# A nanobody against a DUF2203 protein, mutation by mutation

A phenylalanine on a loop was the most distinctive residue of this binding site, which also took in a strand edge and a stretch of helical surface. The target was a DUF2203 domain-containing protein from Candidatus Woesearchaeota, and the binder was a nanobody. All structures and binding effects described here were predicted, and none was measured.

Target sequence: MKTFSIEQAERLLPSVDKLVRKAQRLRDKVEWILESHEPVVEVNNETGFHLFVTEQVKVNREFHQLYYKLYGVLEKLAELGVIVTDIDEGLIDFPFKMNGREVLLCWQQGEDKLRFWREFDSALDERKPIVDMDELFAEDKRL

Starting nanobody: QVQLQESGGGLVQPGGSLRLSCAASGTFFSINRMGWYRQAPGKERELVASIAFLPYTYYAESVEGRFTISRDNVKNTLYLQMNSLKPEDTAMYYCRDNSGLSWGQGTQVTVSS

This is the structural model for those sequences.
Amino acid sequence: MKTFSIEQAERLLPSVDKLVRKAQRLRDKVEWILESHEPVVEVNNETGFHLFVTEQVKVNREFHQLYYKLYGVLEKLAELGVIVTDIDEGLIDFPFKMNGREVLLCWQQGEDKLRFWREFDSALDERKPIVDMDELFAEDKRL
Amino acid sequence: QVQLQESGGGLVQPGGSLRLSCAASGTFFSINRMGWYRQAPGKERELVASIAFLPYTYYAESVEGRFTISRDNVKNTLYLQMNSLKPEDTAMYYCRDNSGLSWGQGTQVTVSS
């Protein structure tokens, strides 16, 4: 897994913000079609395949075009090395290596810099200010 | 708003298998990171497995090679296939959207003779 410095992650925030906003718009359109039409056939899996077939050819074409665009945006986010924790809330995590272990630098859409981190296995409400992170790095300096 | 309901736990002998299910409501097309956690009596909750967008999966060392996480976005269901179960796997198992602030009721897995 790619890891970031704080400075690398903050330099990417404008690009991440743009991609998140585009993904949100595309996801809303995809969900509208899924909620507004009854499929004759539907198959989905976690590998990015989603077959959605209705009786209306134009709906089928629009869905698959939007779906591919959405997954293209998500692939760009993944290529940057970020984790999409919650697309609805705009929560993005940046893997960070701290004193030999992996943690997450947390960004929420609308924030202009990184202010929080959390343990890899923790929930958002367990996030900690980056100021506390300096104390953990002080242990490395003693070694 | 996502609501999660775990099922599929039970009593099983060592070496047995169980498949846990987590039905999600309100999430029809999930991109979000999701995971399975467990809590044994007297211990803290631990992450067992997680799945995120392409092609990321994570497994705790204690379960790697025995457990498999997967999800089905059509059924809005997260799965944990548990094979070669050991007494140490005895715990309450919870699914979670990693953005979520609350835990469900969980499903109990008990591995004993």
């Amino acid at each position: 897994m790619k890891t970031f410095s704080i400075e690398q992650a903050e330099r990417l925030l404008p690009s991440v913000d743009k991609l998140v906003r585009k993904a949100q718009r595309l996801r809303d359109k995809v969900e509208w079609i899924l909620e507004s039409h009854e499929p004759v056939v539907e198959v989905n899996n976690e590998t990015g395949f989603h077959l959605f077939v209705t009786e209306q050819v134009k709906v089928n074409r629009e869905f698959h075009q939007l779906y591919y665009k959405l997954y293209g945006v998500l692939e760009k986010l993944a290529e940057l090395g970020v984790i999409v924790t919650d697309i609805d809330e705009g929560l993005i995590d940046f893997p960070f290596k701290m004193n030999g272990r992996e943690v997450l630098l947390c960004w929420q859409q609308g924030e202009d810099k990184l202010r929080f981190w959390r343990e890899f296995d923790s929930a958002l409400d367990e996030r900690k200010p980056i100021v506390d992170m300096d104390e953990l790095f002080a242990e490395d300096k003693r070694l | 708003q996502v609501q999660l309901q775990e099922s599929g736990g039970g009593l099983v002998q060592p070496g047995g298998s169980l498949r846990l299910s987590c039905a999600a409501s309100g999430t029809f097309f999930s991109i979000n990171r999701m995971g399975w956690y467990r809590q044994a009596p007297g211990k803290e909750r631990e992450l067992v497995a997680s799945i995120a967008f392409l092609p990321y999966t994570y497994y705790a060392e204690s379960v790697e090679g025995r457990f498999t996480i997967s999800r089905d976005n059509v059924k809005n269901t997260l799965y944990l296939q548990m094979n070669s179960l050991k007494p140490e796997d005895t715990a309450m198992y919870y699914c979670r959207d990693n953005s979520g602030l609350s835990w469900g009721q969980g499903t109990q897995v008990t591995v004993s003779s």

Each candidate was made from the parent, the best design up to that point, and compared with it. Mutations were always in the nanobody, whose binding loops are CDR1, CDR2 and CDR3. Numbering runs sequentially along each chain and follows no antibody scheme.

## The strand edge and its flanks

The first candidate combined F29L+P55G+S99A. Neither F29 in CDR1 nor P55 in CDR2 had a lasting contact, whereas S99 in CDR3 lay against target D86 and hydrogen-bonded to it. Computed binding went down sharply. The nanobody could not be placed reliably, so there were no new contacts to examine. Replacing rigid proline with flexible glycine may have loosened CDR2, although that change was not tested alone.

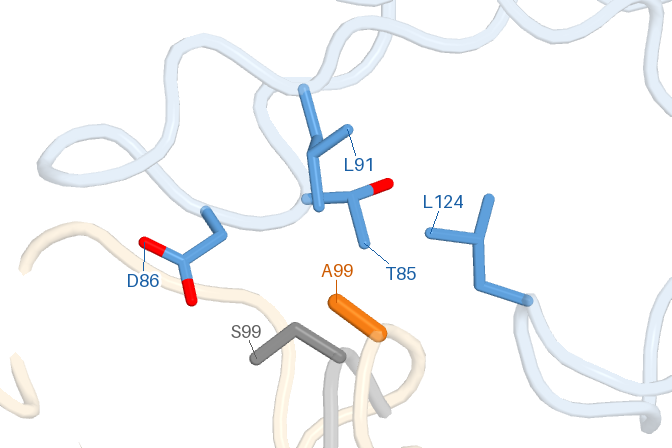
S99A is shown near target T85 and D86, with the old side chain in gray, the new one in orange and target residues in blue. These views use one predicted model apiece and draw its polar contacts as dashes; some don't hold up in repeat predictions, and the text doesn't count them.

F28I+R33Y altered CDR1. Nanobody F28 touched target L34, while nanobody R33 paired its backbone with target V84 and T85 and hydrogen-bonded to the backbone of F120, the target's loop phenylalanine. It also sat near the like charge of target R118. The pair was predicted to be strongly deleterious, and no dependable binding mode emerged. Any relief of charge repulsion was apparently outweighed, perhaps by the loss of arginine's reach and hydrogen-bond donors.

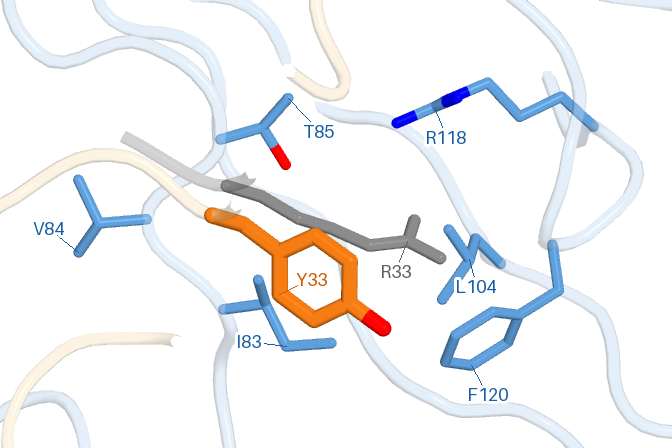
R33Y is shown among target V84, T85, R118 and F120.

In CDR2, L54D+Y58I replaced a leucine resting on target E75 and a tyrosine resting on target F120. This was predicted to impair binding. Nanobody I58 still reached F120, but D54 had no consistent partner. An aspartate beside the target's glutamate plausibly met repulsion, and the missing ring at position 58 may have added to the cost.

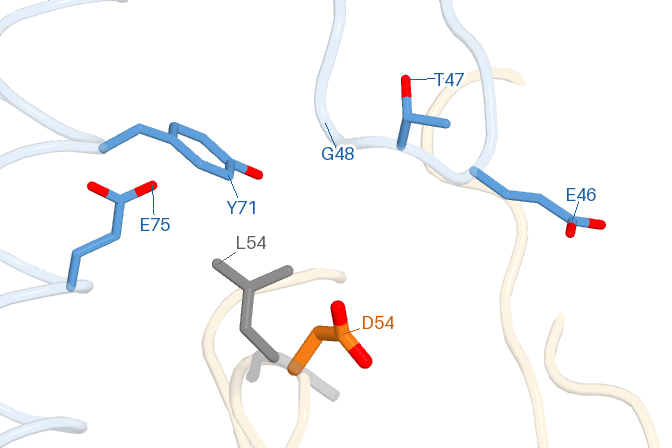
L54D is shown near target E46, Y71 and E75.

F28Y+N32T+R33Q returned to CDR1, adding N32 to the two positions already described. That asparagine lay along target T85 and D86 and hydrogen-bonded to the backbone of target I87. Computed binding fell steeply, leaving no trustworthy model of the complex. Threonine and glutamine are both polar, but hydrogen bonds depend on distance and direction, which these replacements may have failed to reproduce.

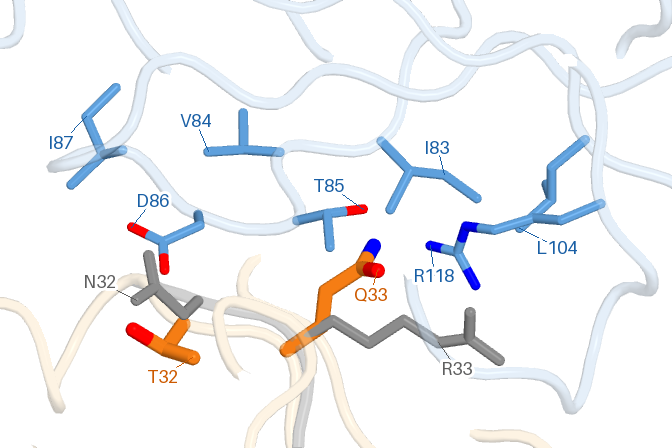
R33Q and N32T are laid onto the parent's pose beside target V84, T85, D86 and I87.

## Around the target's F120 loop and strands

The next candidate carried Y56W+Y58P+S99P. In the parent, the two CDR2 tyrosines touched target M1 and F120, respectively, and S99 hydrogen-bonded to target D86. The combination was predicted to be deleterious. Nanobody W56 spread across target M1, I83 and F120, and P58 still met F120, but P99 lost the D86 contact and only grazed target T85. Proline restricts the backbone and lacks an amide hydrogen, so the new prolines may have cost more than the broader packing returned.

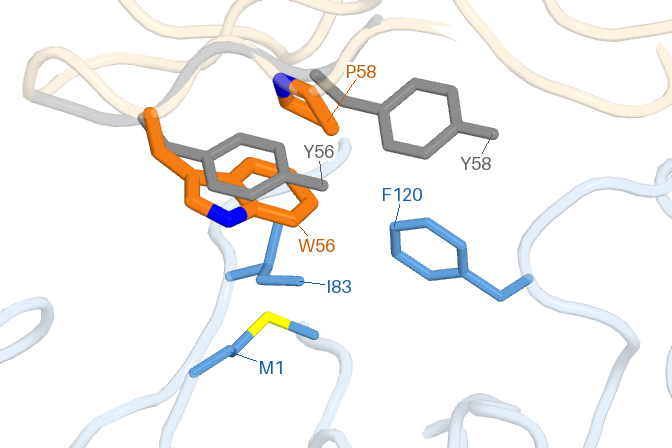
Y56W and Y58P are shown with target M1, I83 and F120.

N32I+R33V+Y56W placed the same tryptophan beside target M1 and made both strand-binding CDR1 residues hydrophobic. It was predicted to impair binding severely. With no credible complex to inspect, the cause remained an inference: branched hydrocarbon side chains offer no hydrogen bonds to the polar groups along a strand edge.

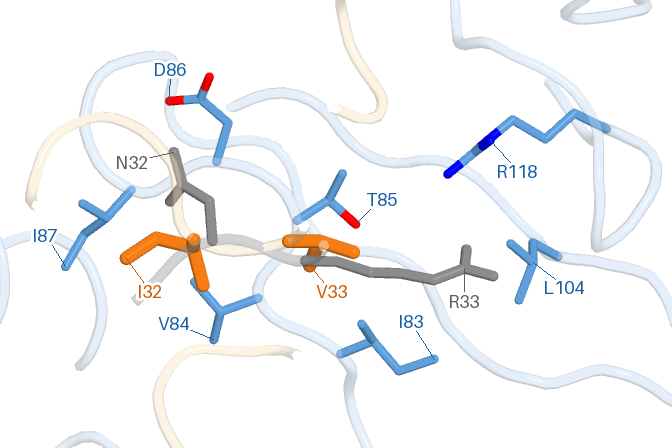
R33V and N32I are shown along target I83 to I87.

I51V+L54I+S99L changed two CDR2 residues and one in CDR3. Nanobody I51 brushed target E46, L54 leaned on target E75, and S99 bonded to target D86. A large drop in computed binding followed, and the nanobody's position became uncertain. The contacts did not explain so large an effect, though a bulky leucine may have fitted poorly against the target's aspartate.

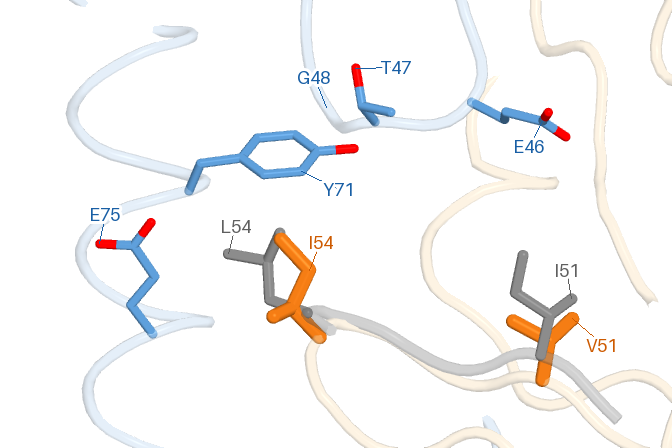
L54I and I51V are shown near target E46, Y71 and E75.

R33N+S99N put asparagine in place of the arginine that linked the target's strand and F120 loop, and of the serine at target D86. These mutations were predicted to be highly deleterious, with no reliable bound arrangement. Asparagine is much shorter than arginine and probably could not span the same distance, though position 99 may have contributed.

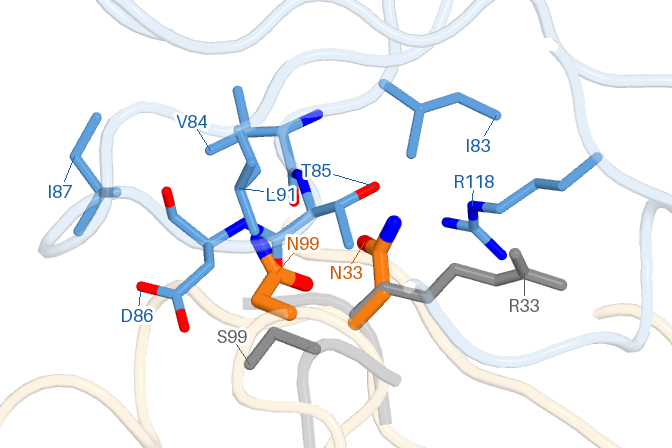
R33N and S99N are laid onto the parent's pose near target V84, T85, D86 and R118.

## The helical face and the neighboring I83 surface

I31D+Y58M involved different parts of the site. In CDR1, I31 nestled among target L74, V84 and I87, where helix meets strand, while Y58 in CDR2 touched target F120. Computed binding went down by a wide margin, and no convincing complex formed in the model. A likely reason was the expense of stripping water from a carboxylate to place it among hydrophobic side chains.

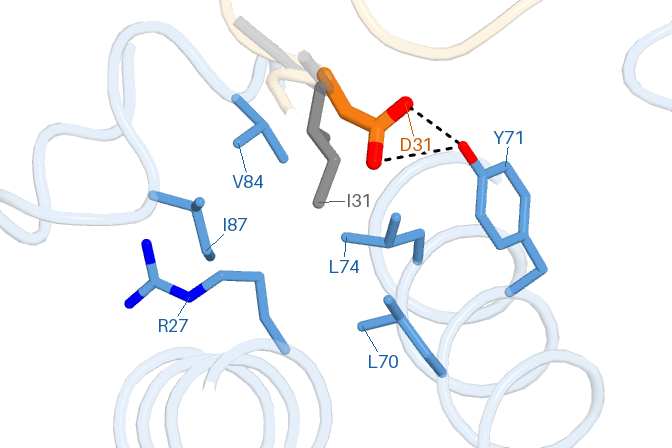
I31D is shown among target R27, L74, V84 and I87.

F29L+L54G+Y56W changed a CDR1 phenylalanine with no regular partner, the CDR2 leucine at target E75 and the CDR2 tyrosine at target M1. This candidate was predicted to improve binding and became the parent. Nanobody W56 covered target M1, I83 and F120, while L29 and G54 only skimmed target E31 and A78, respectively. Elsewhere, nanobody F28 gained target V30, and framework residues L47 and N73 let go of target F120 and N44. The larger ring on a hydrophobic patch was an appealing explanation, but the gain belonged to all three mutations together.

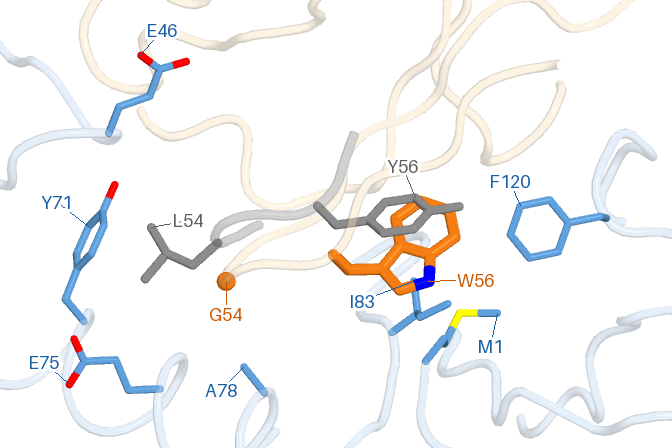
Y56W and L54G are shown with target M1, E75, A78, I83 and F120.

On this parent, N32V+A52I+F53S replaced the strand-binding asparagine, a CDR2 alanine just reaching target I83, and a CDR2 phenylalanine lying across target Y71, L74 and E75. The set was predicted to impair binding greatly and gave no interpretable complex. Serine probably could not cover the helix as the ring had, although crowding at position 52 or a lost hydrogen bond at position 32 was also possible.

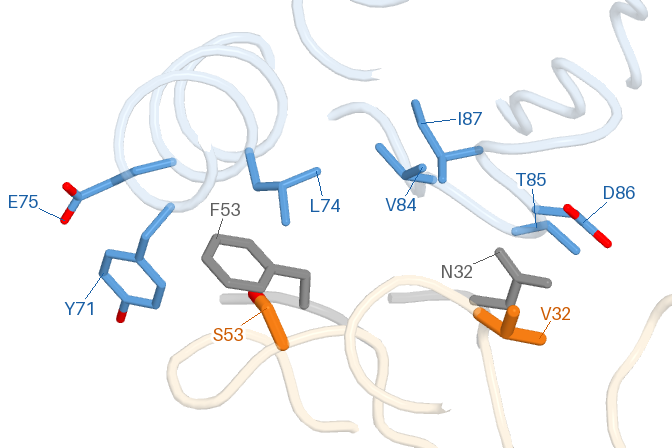
F53S and N32V are shown with target Y71, L74, E75 and T85 to I87.

R33D+F53Y reversed the charge of the CDR1 arginine, which by then also touched target I83, and added a hydroxyl to the CDR2 ring on the target's helix. Computed binding dropped heavily, and the nanobody had no well-defined placement. Aspartate might have seemed a good match for target R118, but like the other replacements at position 33, it lacked the long side chain and guanidinium group that the site appeared to prefer.

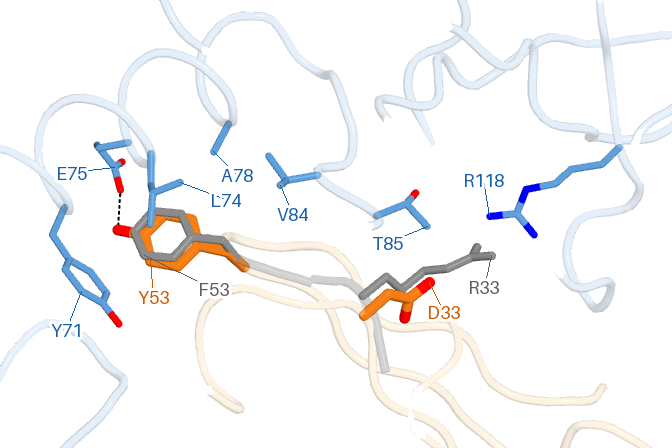
R33D and F53Y are shown with target Y71, E75, V84, T85 and R118.

## CDR3 and the rim of the interface

G100S+L101T changed neighboring CDR3 residues. The glycine grazed target A123, and the leucine made no sustained contact. Computed binding went up, and both mutations were carried forward. Neither new side chain held on to the target, but the nanobody shifted: its R33 settled against target T85 and lost the hydrogen bond to target F120, while its framework V74 met target F49. The benefit was presumably indirect, since contacts at the mutated positions did not account for it.

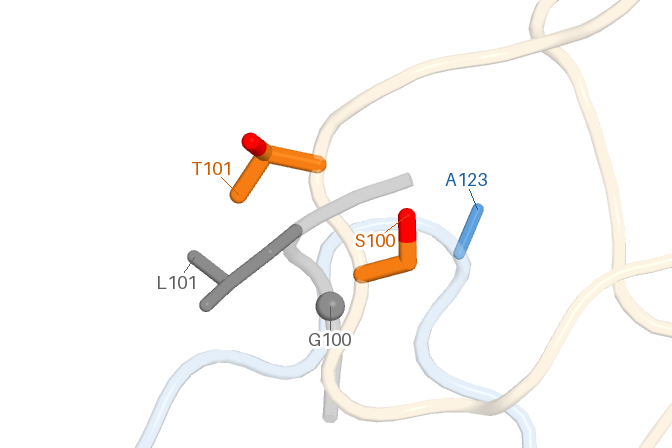
G100S and L101T are shown near target A123.

S30L+S99A replaced a CDR1 serine without a steady partner and the CDR3 serine, which in this parent only brushed target D86. The pair was predicted to be beneficial and gave the next parent. Nanobody L30 remained free of the target, A99 rested on D86, and A52 closed onto target I83. Nanobody R33 lost its backbone bond to target T85, and V74 left target F49.

A small methyl group may have suited position 99 once the serine was no longer hydrogen-bonding, although S30L could also have helped. F29L and S99A had now each appeared in an improved design, which cast suspicion on P55G in the first candidate, albeit in a different background.

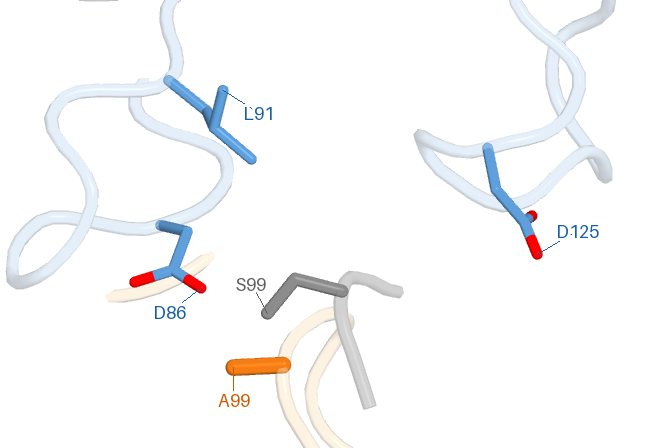
S99A is shown near target D86, L91 and D125.

## Aromatic contacts on either side of the strand

F28W+F53Y enlarged two rings. In CDR1, F28 by now lay against target R27 and E31, while F53 in CDR2 still covered target Y71, L74 and E75. The candidate was predicted to be strongly deleterious. Yet nanobody W28 added target V30, L34 and L70, and Y53 added target A78 and a hydrogen bond to E75. The whole nanobody also moved, restoring the bond from its R33 to target T85, but pulling its A52 off target I83 and bringing its D97 near the like-charged target D86. That rearrangement may have cost more than the extra contacts were worth.

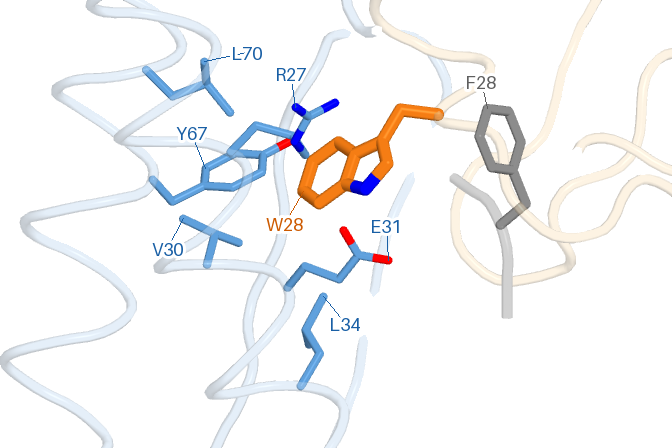
F28W is shown with the parent laid onto the new pose, near target R27, V30, E31, L34 and L70.

G26T+W56D replaced a CDR1 glycine that lightly touched target F49 and the CDR2 tryptophan spanning target M1, I83 and F120. Computed binding went down. Nanobody T26 found no stable contact, and D56 kept only M1. A short, charged side chain was probably poor cover for this hydrophobic patch, though an effect of G26T could not be excluded.

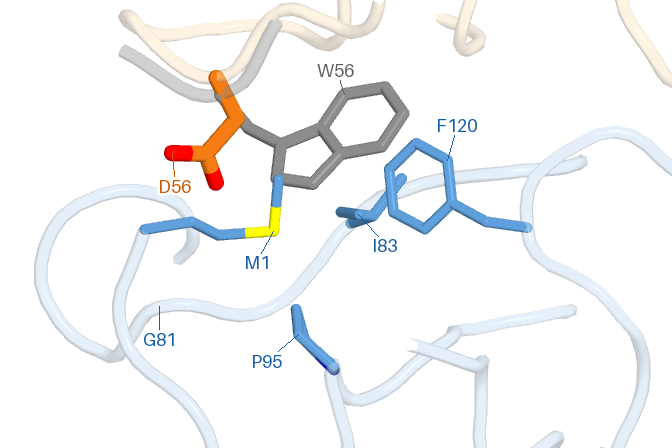
W56D is shown with target M1, I83, P95 and F120.

## The interface as a whole

The best design overall carried F29L+S30L+L54G+Y56W+S99A+G100S+L101T. Its computed binding was far above that of the starting nanobody, and its interface was modelled with confidence. In that model, nanobody R33 again hydrogen-bonded to the backbone of target F120, L29 touched target F49, and framework residues N73 to N76 met target Y71, H50, N45 and F49.

Final nanobody: QVQLQESGGGLVQPGGSLRLSCAASGTFLLINRMGWYRQAPGKERELVASIAFGPWTYYAESVEGRFTISRDNVKNTLYLQMNSLKPEDTAMYYCRDNASTSWGQGTQVTVSS

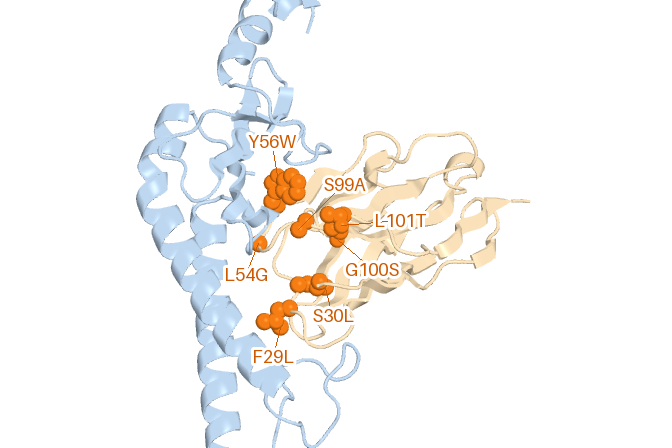
The final complex is shown with the target in pale blue, the nanobody in pale orange and the side chains that differ from the start as orange spheres.

The predictions favored a polar center with hydrophobic packing on both sides. At the center, nanobody N32 and R33 supplied hydrogen bonds to the target's backbone, and the arginine was retained despite nearby target R118. On the helical side, the preferred binder had an aliphatic I31 against target L74 and I87, and a plain phenyl ring at position 53. On the other side, it had a broad aromatic W56 over target M1, I83 and F120, with Y58 alongside. Small residues suited nanobody positions 52, 54 and 99.

The predictions disfavored candidates that replaced N32 or R33, put aspartate at nanobody positions 31, 54 or 56, introduced prolines at 58 and 99, or enlarged the rings at 28 and 53 together. Because every candidate carried several mutations, the preference at any single position remained an inference.